Q: The target is UPF0303 protein N865_04600 from Actinomycetota: MSGRDVLDELVAQEERLVFDRFDEDTAWELGVALREAARSAGLPIAISIRRNRQRLFHAALPGSSADNEGWLARKSAVVDRYGQSSLRVGEQFRVDGKSFEADSRLDPAVFAAHGGAFPILLRGTGCIGTVAVSGLPQREDHRLVVETLEAFLAARA

The starting nanobody, numbered sequentially along its chain, is: QVQLVESGGGLVQAGGSLRLSCAASGRLADSLTIGWFRQAPGKEREIVGAIKWKDGSTYYADSVRGRVTISRDYAQNTVYLQMNSLKPEDTAVYYCAAILSFFKPSKITASQALYWGQGTQVTVSS

This is the structural model for those sequences.
């Protein structure tokens, strides 16, 4: 799968994984869905959901650590900045023959364009927040978030 | 909410065949794998096999490999389990379950199911 094919799929995810409404109860329910998926397989992740920089959900599973908190923050910052998933932002730089770390001109202590954070997209509005996990290889962090979102939204349709 | 309903169970003679269906009440998300599980009396639920909803790729547990086929009708939101050469030890309640495709089919366990069907009884007489 070429880098452009990967990027096309990441764009398509953001066109389809869109909420009609999103409140504190939605964040709780989504967070619980992520936590239960991870717990079922003993995944050592931490989970964060934020709206307009307000924390609405956080959970840490066994095997995660304070290092994961830093990754959650840095990946979420990319989503807040670009309105795009942290994997998509990183992939766009790579497809362009660039490096996020070298070419974004953003502080790597604050921003990390690595998979695992996804925009909370509200129909008619755009990105209002982030859902993020940290603790797996970056493409697996991203995949867990996206698959959970898809199942979550389908169940609520 | 999407619900799964199994059907097609019953009494069958050893050596016979049976086809089970798992019908969803609505559209199944492409990120799902549908797993078939069974539970014999006094035993824990065990995987029989699974099918990725999006592409139809399948996995079969060693205990049934060569004797079962899983297929799906994408348009009808239905998964099938064809069982052949049935043995008395195949007697069990058979369940379908929805699981994130994130989890590799060879490592799926019952604890990963998002939701279950009600089950259908298969009884194989000697």
């Amino acid at each position: 799968m070429s880098g452009r094919d990967v990027l096309d799929e990441l764009v398509a995810q953001e066109e389809r994984l869109v909420f009609d409404r999103f409140d504190e109860d939605t964040a709780w329910e989504l967070g619980v869905a992520l936590r239960e998926a991870a717990r079922s397989a003993g995944l050592p992740i931490a989970i964060s959901i934020r709206r307009n920089r307000q924390r609405l959900f956080h959970a840490a599973l066994p095997g995660s650590s304070a290092d994961n908190e830093g990754w959650l923050a840095r990946k979420s910052a990319v989503v807040d900045r670009y309105g795009q998933s942290s994997l998509r932002v990183g992939e766009q730089f790579r497809v362009d023959g660039k490096s996020f770390e070298a070419d974004s001109r953003l502080d790597p202590a604050v921003f990390a364009a690595h998979g695992g954070a996804f925009p909370i997209l509200l129909r008619g509005t755009g990105c209002i927040g982030t859902v993020a996990v940290s603790g797996l290889p970056q493409r697996e962090d991203h995949r867990l978030v996206v698959e959970t979102l898809e199942a979550f939204l389908a169940a609520r349709a | 909410q999407v619900q799964l309903v199994e059907s097609g169970g019953g009494l069958v003679q050893a050596g016979g065949s049976l086809r089970l269906s798992c019908a969803a009440s609505g559209r199944l998300a492409d990120s799902l794998t549908i797993g078939w599980f069974r539970q014999a009396p006094g035993k824990e639920r065990e995987i029989v096999g699974a099918i990725k909803w999006k592409d139809g790729s399948t996995y079969y547990a060693d205990s049934v490999r060569g004797r079962v086929t899983i297929s799906r009708d994408y348009a009808q939101n239905t998964v099938y389990l064809q069982m052949n050469s049935l043995k008395p030890e195949d007697t069990a309640v058979y369940y379908c379950a929805a699981i994130l495709s994130f989890f590799k089919p060879s490592k799926i366990t019952a604890s990963q199911a998002l939701y279950w069907g009600q089950g259908t009884q298969v009884t194989v007489s000697s």

A: All structures and effects on binding discussed here come from computed models of the complex, not from measurements.

Q: The first trial is I99Y+F102L+Q112N, all in CDR3. Binder I99 has no steady contact, and Q112 rests on target S40. Binder F102 lies against target L43, E140, R143 and L144, with a backbone hydrogen bond to E147. What happens?

A: Predicted binding is far weaker, and the model cannot place the nanobody reliably. Losing an aromatic ring with such extensive contacts is a plausible cause, but the three mutations cannot be separated.

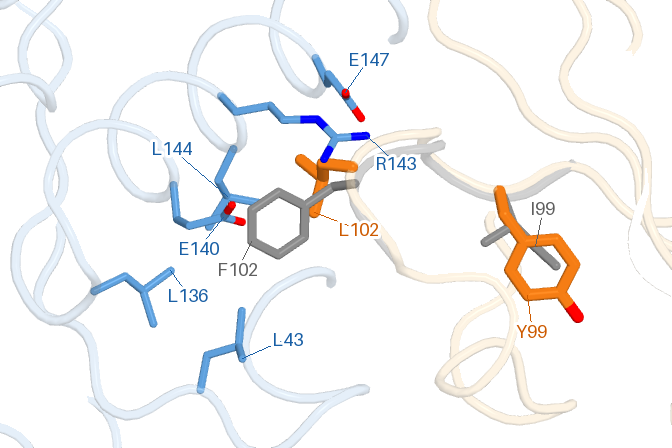
F102L and I99Y are overlaid on the earlier pose near target L43, R143 and L144, with old side chains gray, new ones orange and target residues blue. Only one of the repeated predictions is pictured each time, with dashes for its possible hydrogen bonds; a bond that most other predictions lack is treated as absent in the text.

Q: Back on the starting design, binder L100 in CDR3 packs against target E147 and T148. What does L100N do?

A: It scores far below the start, with no dependable pose. Asparagine is close to leucine in size but polar, so this spot probably needs a nonpolar surface.

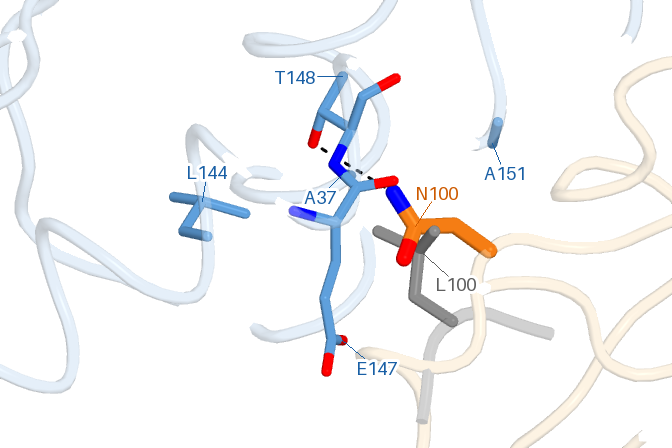
L100N is shown with target L144, E147 and T148.

Q: Next is L28I+D30N+Q112N. In the binder's CDR1, L28 has no steady contact and D30 sits near the like charge of target E150. In CDR3, Q112 leans on target S40.

A: Predicted affinity is higher, and this design becomes the incumbent. Binder N112 hydrogen-bonds to both the side chain and backbone of target S40. Binder N30 only grazes target E150, I28 still has no steady partner, and binder L32 gains packing on target A151. The shorter amide's hydrogen bonds and relief of charge repulsion could both help, though neither is isolated here.

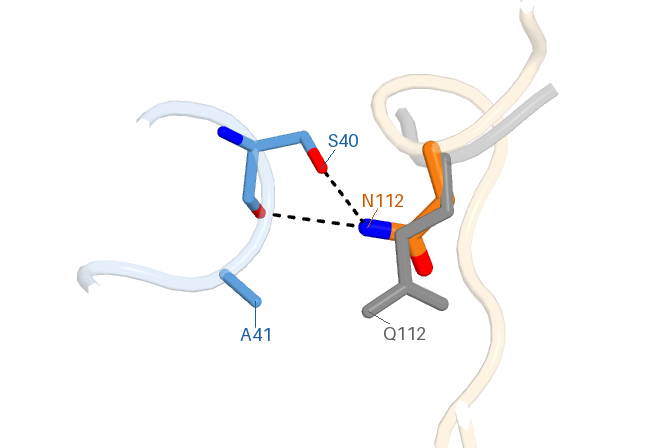
Q112N is shown beside target S40 and A41.

Q: On that incumbent, what about S31T+F103Y+S111G? Binder S31 in CDR1 hydrogen-bonds to the backbone of target E147 and touches E147 and E150. In CDR3, F103 covers target A37 and A41, while binder S111 brushes target S40.

A: Computed binding goes down sharply, and no clear docking emerges. An extra methyl might crowd position 31, a hydroxyl might suit the alanine patch poorly, or glycine might loosen the loop. This trial cannot tell which.

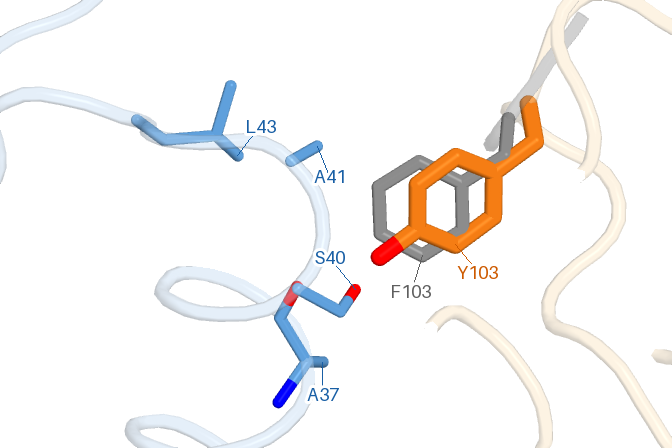
F103Y is overlaid on the earlier pose near target A37, S40 and A41.

Q: F102Y adds a hydroxyl to the binder ring that sits among target L43, E140, R143 and L144. How does it fare?

A: It is predicted to bind much more weakly, and its placement is uncertain. The ring's tip may lie where a hydroxyl finds neither room nor a partner to replace the water it sheds.

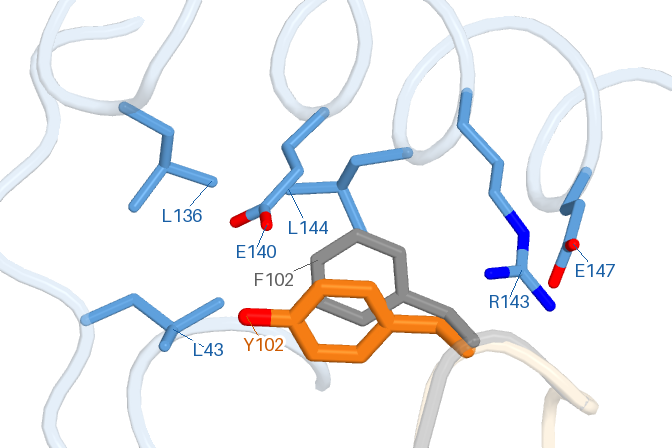
F102Y is overlaid on the earlier pose among target L43, L136, E140 and L144.

Q: K104E reverses a charge in CDR3, where binder K104 has no steady contact with the target. What is the result?

A: It scores above the incumbent and is carried forward. Binder E104 makes no steady contact either, so the contacts do not explain the gain. Longer-range electrostatics or a change in the loop's preferred shape is possible.

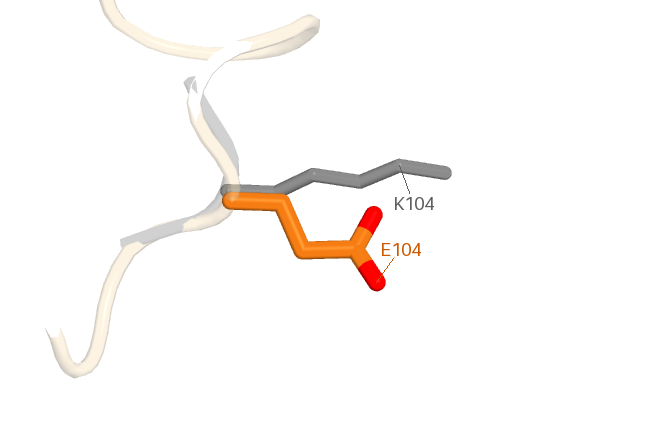
K104E is shown with no target residue close enough to draw.

Q: Now take A29S+F102L+S106A. Binder A29 in CDR1 touches target E150. In CDR3, F102 occupies the site around target L43 and L144, and binder S106 has no steady partner.

A: Predicted affinity is far lower, with no trustworthy pose. F102L is shared with the first trial, which adds to the suspicion that leucine cannot replace the ring, but it again comes with other mutations.

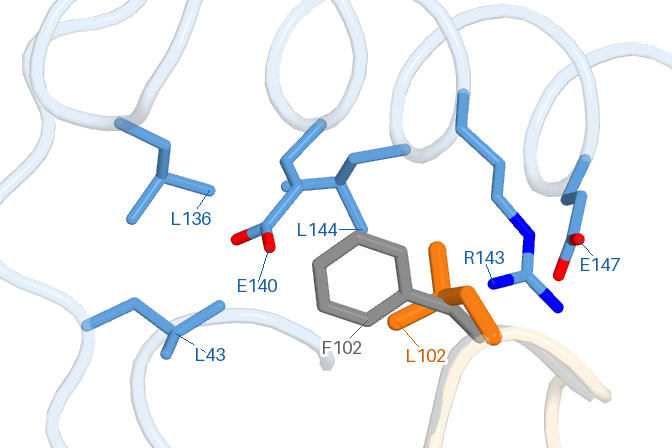
F102L is overlaid on the earlier pose near target L43, R143 and L144.

Q: Binder L100 now packs against target E147. What comes of L100M?

A: Computed binding falls steeply, and the model settles on no reliable arrangement. Methionine is nonpolar too, so hydrophobicity alone seems insufficient. Together with L100N, this suggests that leucine's compact, branched shape matters as well.

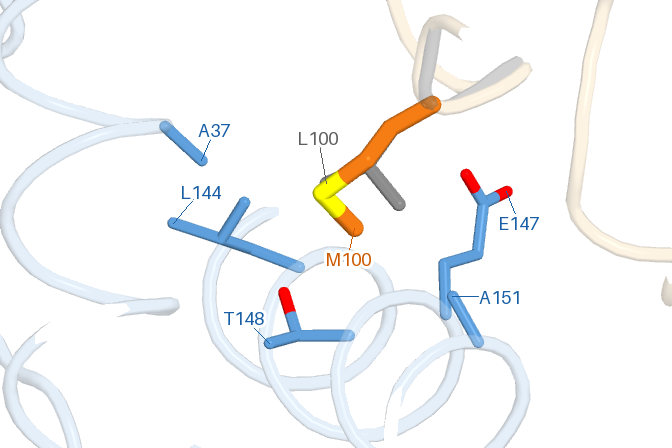
L100M is overlaid on the earlier pose beside target L144, E147 and T148.

Q: N112S shortens the CDR3 residue that hydrogen-bonds to the side chain and backbone of target S40. How does it compare?

A: Predicted binding is weaker, so N112 stays. Binder S112 hardly reaches target S40, and the hydrogen bonds are gone. Serine is probably too short to do what asparagine's amide does here.

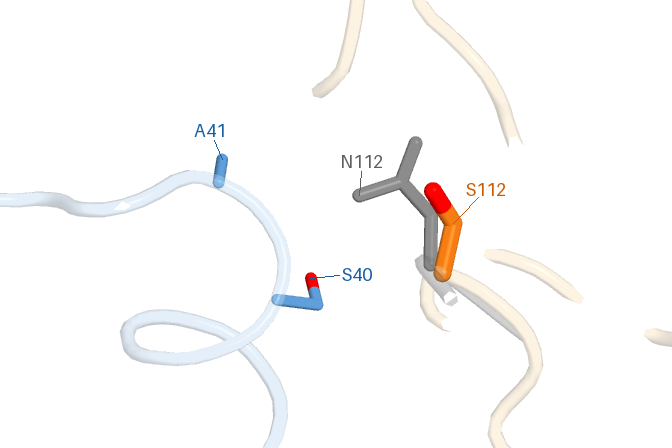
N112S is shown with target S40 and A41.

Q: Binder L114, near the end of CDR3, makes only glancing contact with target A151. What about L114M?

A: This variant is predicted to bind more tightly and becomes the incumbent. Binder M114 packs against target A151. Elsewhere, binder V2 in the framework gains contact with target A155, and binder A29 with target A151. Methionine's longer, flexible chain probably reaches the small alanine more easily and may help seat the neighbouring surface.

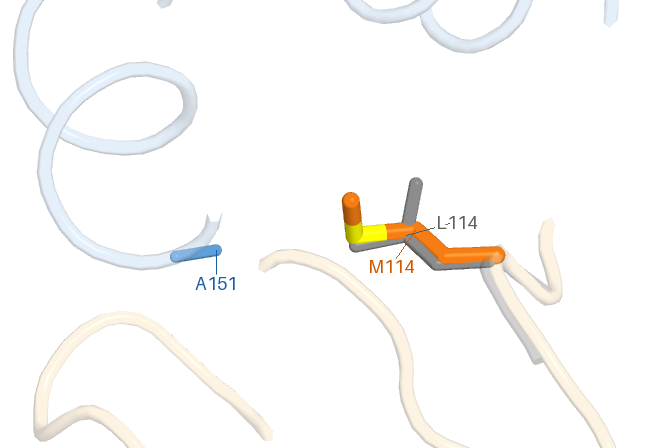
L114M is shown beside target A151.

Q: F103L replaces the CDR3 ring lying over target A37 and A41. What follows?

A: It scores far below the incumbent, and no pose is convincing. Alanines leave a shallow nonpolar patch on a helix, which a broad ring probably covers better than leucine can.

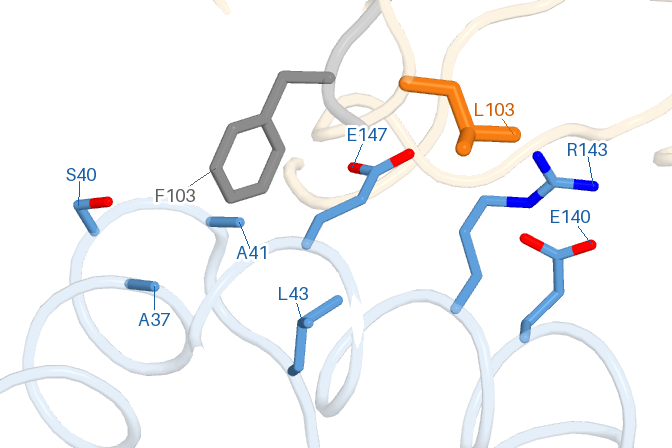
F103L is shown with target A37, S40, A41 and L43.

Q: Binder A29 now touches target E150 and A151. What does A29N do?

A: Predicted affinity is much lower, leaving no reliable contacts to inspect. A polar amide may be costly to press against this part of the helix if it finds no hydrogen-bond partner.

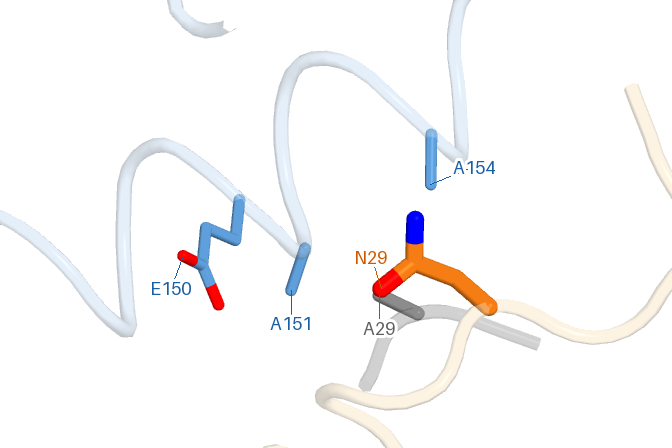
A29N is shown near target E150, A151 and A154.

Q: Consider N30G+F102L+N112S. Binder N30 skims target E150, binder F102 sits against target L43, E140, R143 and L144, and binder N112 hydrogen-bonds to target S40.

A: Predicted binding is far weaker, and the complex is poorly defined. N112S is already unfavourable alone, and every variant carrying F102L so far has dropped sharply. Both may contribute, as may the flexibility that glycine adds to CDR1.

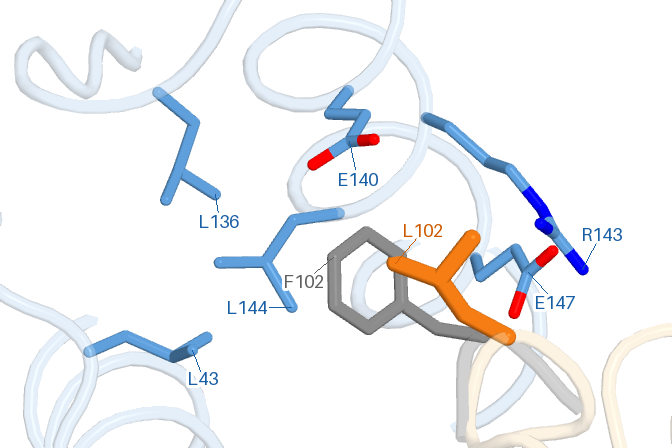
F102L is overlaid on the earlier pose among target L43, E140, R143 and L144.

Q: And A29L+F102W+N112S? This changes the binder's alanine against target E150 and A151, its ring beside target L43 and L144, and its asparagine bonded to target S40.

A: Computed binding is about unchanged, so the incumbent stays. The pose shifts. Binder W102 packs against target L43, L136, R143 and L144 and hydrogen-bonds to E147. Binder L29 touches target E150, while binder S112 has no steady contact. The binder's Q1, L100 and F103 pick up target A157, T148 and E36, respectively. However, binder V2 leaves target A155, and binder S31 loses its hydrogen bond to target E147 and its packing on E150.

Since N112S alone is unfavourable, something here seems to compensate. Tryptophan, a large aromatic that reaches target L136, is a reasonable candidate, but its effect cannot be separated from that of A29L.

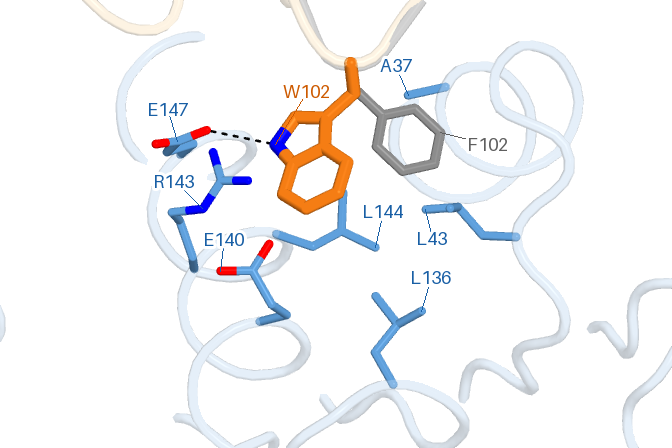
F102W is shown with the old binder overlaid on the new pose, near target L43, L136, L144 and E147.

Q: S31K changes the CDR1 serine that hydrogen-bonds to the backbone of target E147 and touches E147 and E150. How does that score?

A: It scores far below the incumbent. Binder K31 still lies against both glutamates, but the hydrogen bond disappears. Binder S101 also loses its backbone hydrogen bonds to target R143 and E147, and binder A29 loses target A151, although binder L100 gains target T148. A small hydroxyl side chain probably permits a close fit to the helix, and lysine's complementary charge does not make up for disturbing it.

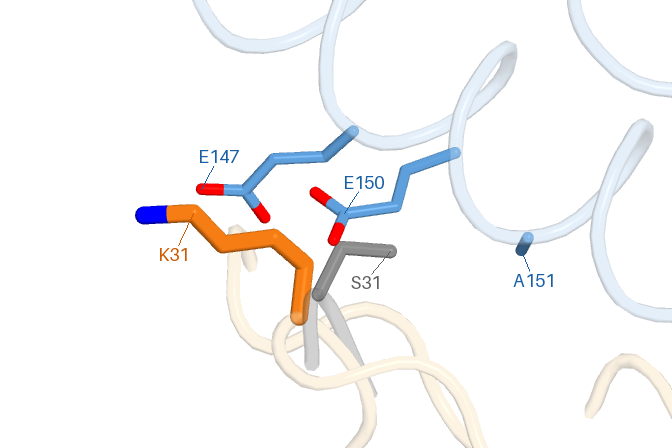
S31K is shown with target E147, E150 and A151.

Q: What happens with L100Y, at the binder leucine resting on target E147?

A: Computed binding goes down a long way, with no credible docking. Tyrosine is probably too bulky. With asparagine and methionine also disfavoured, the position appears selective for both shape and nonpolar character.

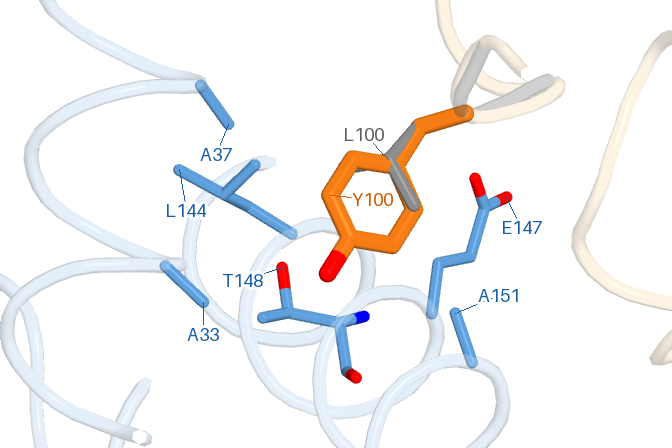
L100Y is overlaid on the earlier pose near target A37, L144, E147 and T148.

Q: L32G removes the CDR1 side chain that packs against target A151. What is the effect?

A: The variant is predicted to bind far more weakly and cannot be placed with confidence. Glycine removes a nonpolar contact and frees the backbone, either of which could unsettle CDR1.

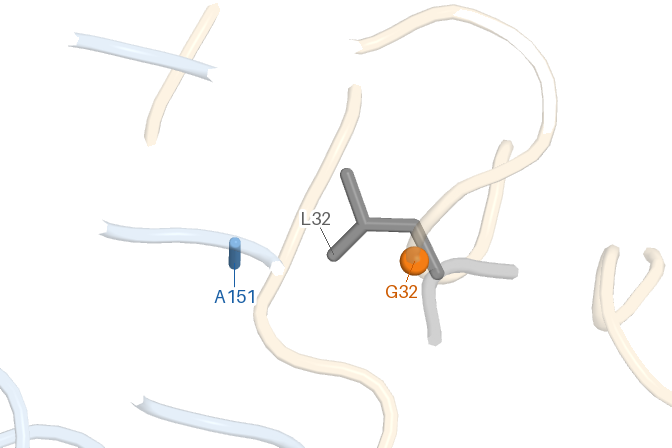
L32G is shown beside target A151.

Q: Which design comes out best overall?

A: The incumbent carrying L28I+D30N+K104E+Q112N+L114M does. Its predicted binding is far stronger than the start's, and its interface is modelled with confidence.

Its sequence is: QVQLVESGGGLVQAGGSLRLSCAASGRIANSLTIGWFRQAPGKEREIVGAIKWKDGSTYYADSVRGRVTISRDYAQNTVYLQMNSLKPEDTAVYYCAAILSFFEPSKITASNAMYWGQGTQVTVSS

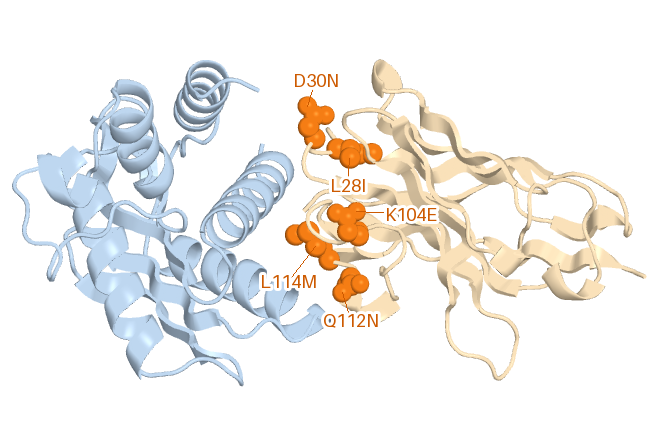
The final complex is shown with the target pale blue, the binder pale orange and side chains that differ from the start as orange spheres.

Q: What does this target want from a binder?

A: The predictions favour a nonpolar CDR3 core against a mostly helical surface. Binder L100 rests on target E147, binder F102 sits among target L43, E140, R143 and L144, and binder F103 covers target A37 and A41. Tryptophan may also serve at 102, though it appears only in combination. The backbone of binder S101 and F102 adds hydrogen bonds to target E147, with S101 also reaching target R143.

Around that core, they favour short polar side chains with well-placed hydrogen bonds: binder S31 to the backbone of target E147, and binder S111 and N112 to target S40. Nonpolar binder residues A29, L32 and M114 gather around target A151, with binder V2 on target A155. Glutamate is preferred to lysine at binder position 104 for unclear reasons, and a neutral residue at 30 may help near target E150.

In the binder, the predictions argue against replacing L100, adding a hydroxyl at 102, or shrinking the ring at 103 and probably at 102. They also disfavour asparagine at 29, lysine at 31, glycine at 32 and serine at 112.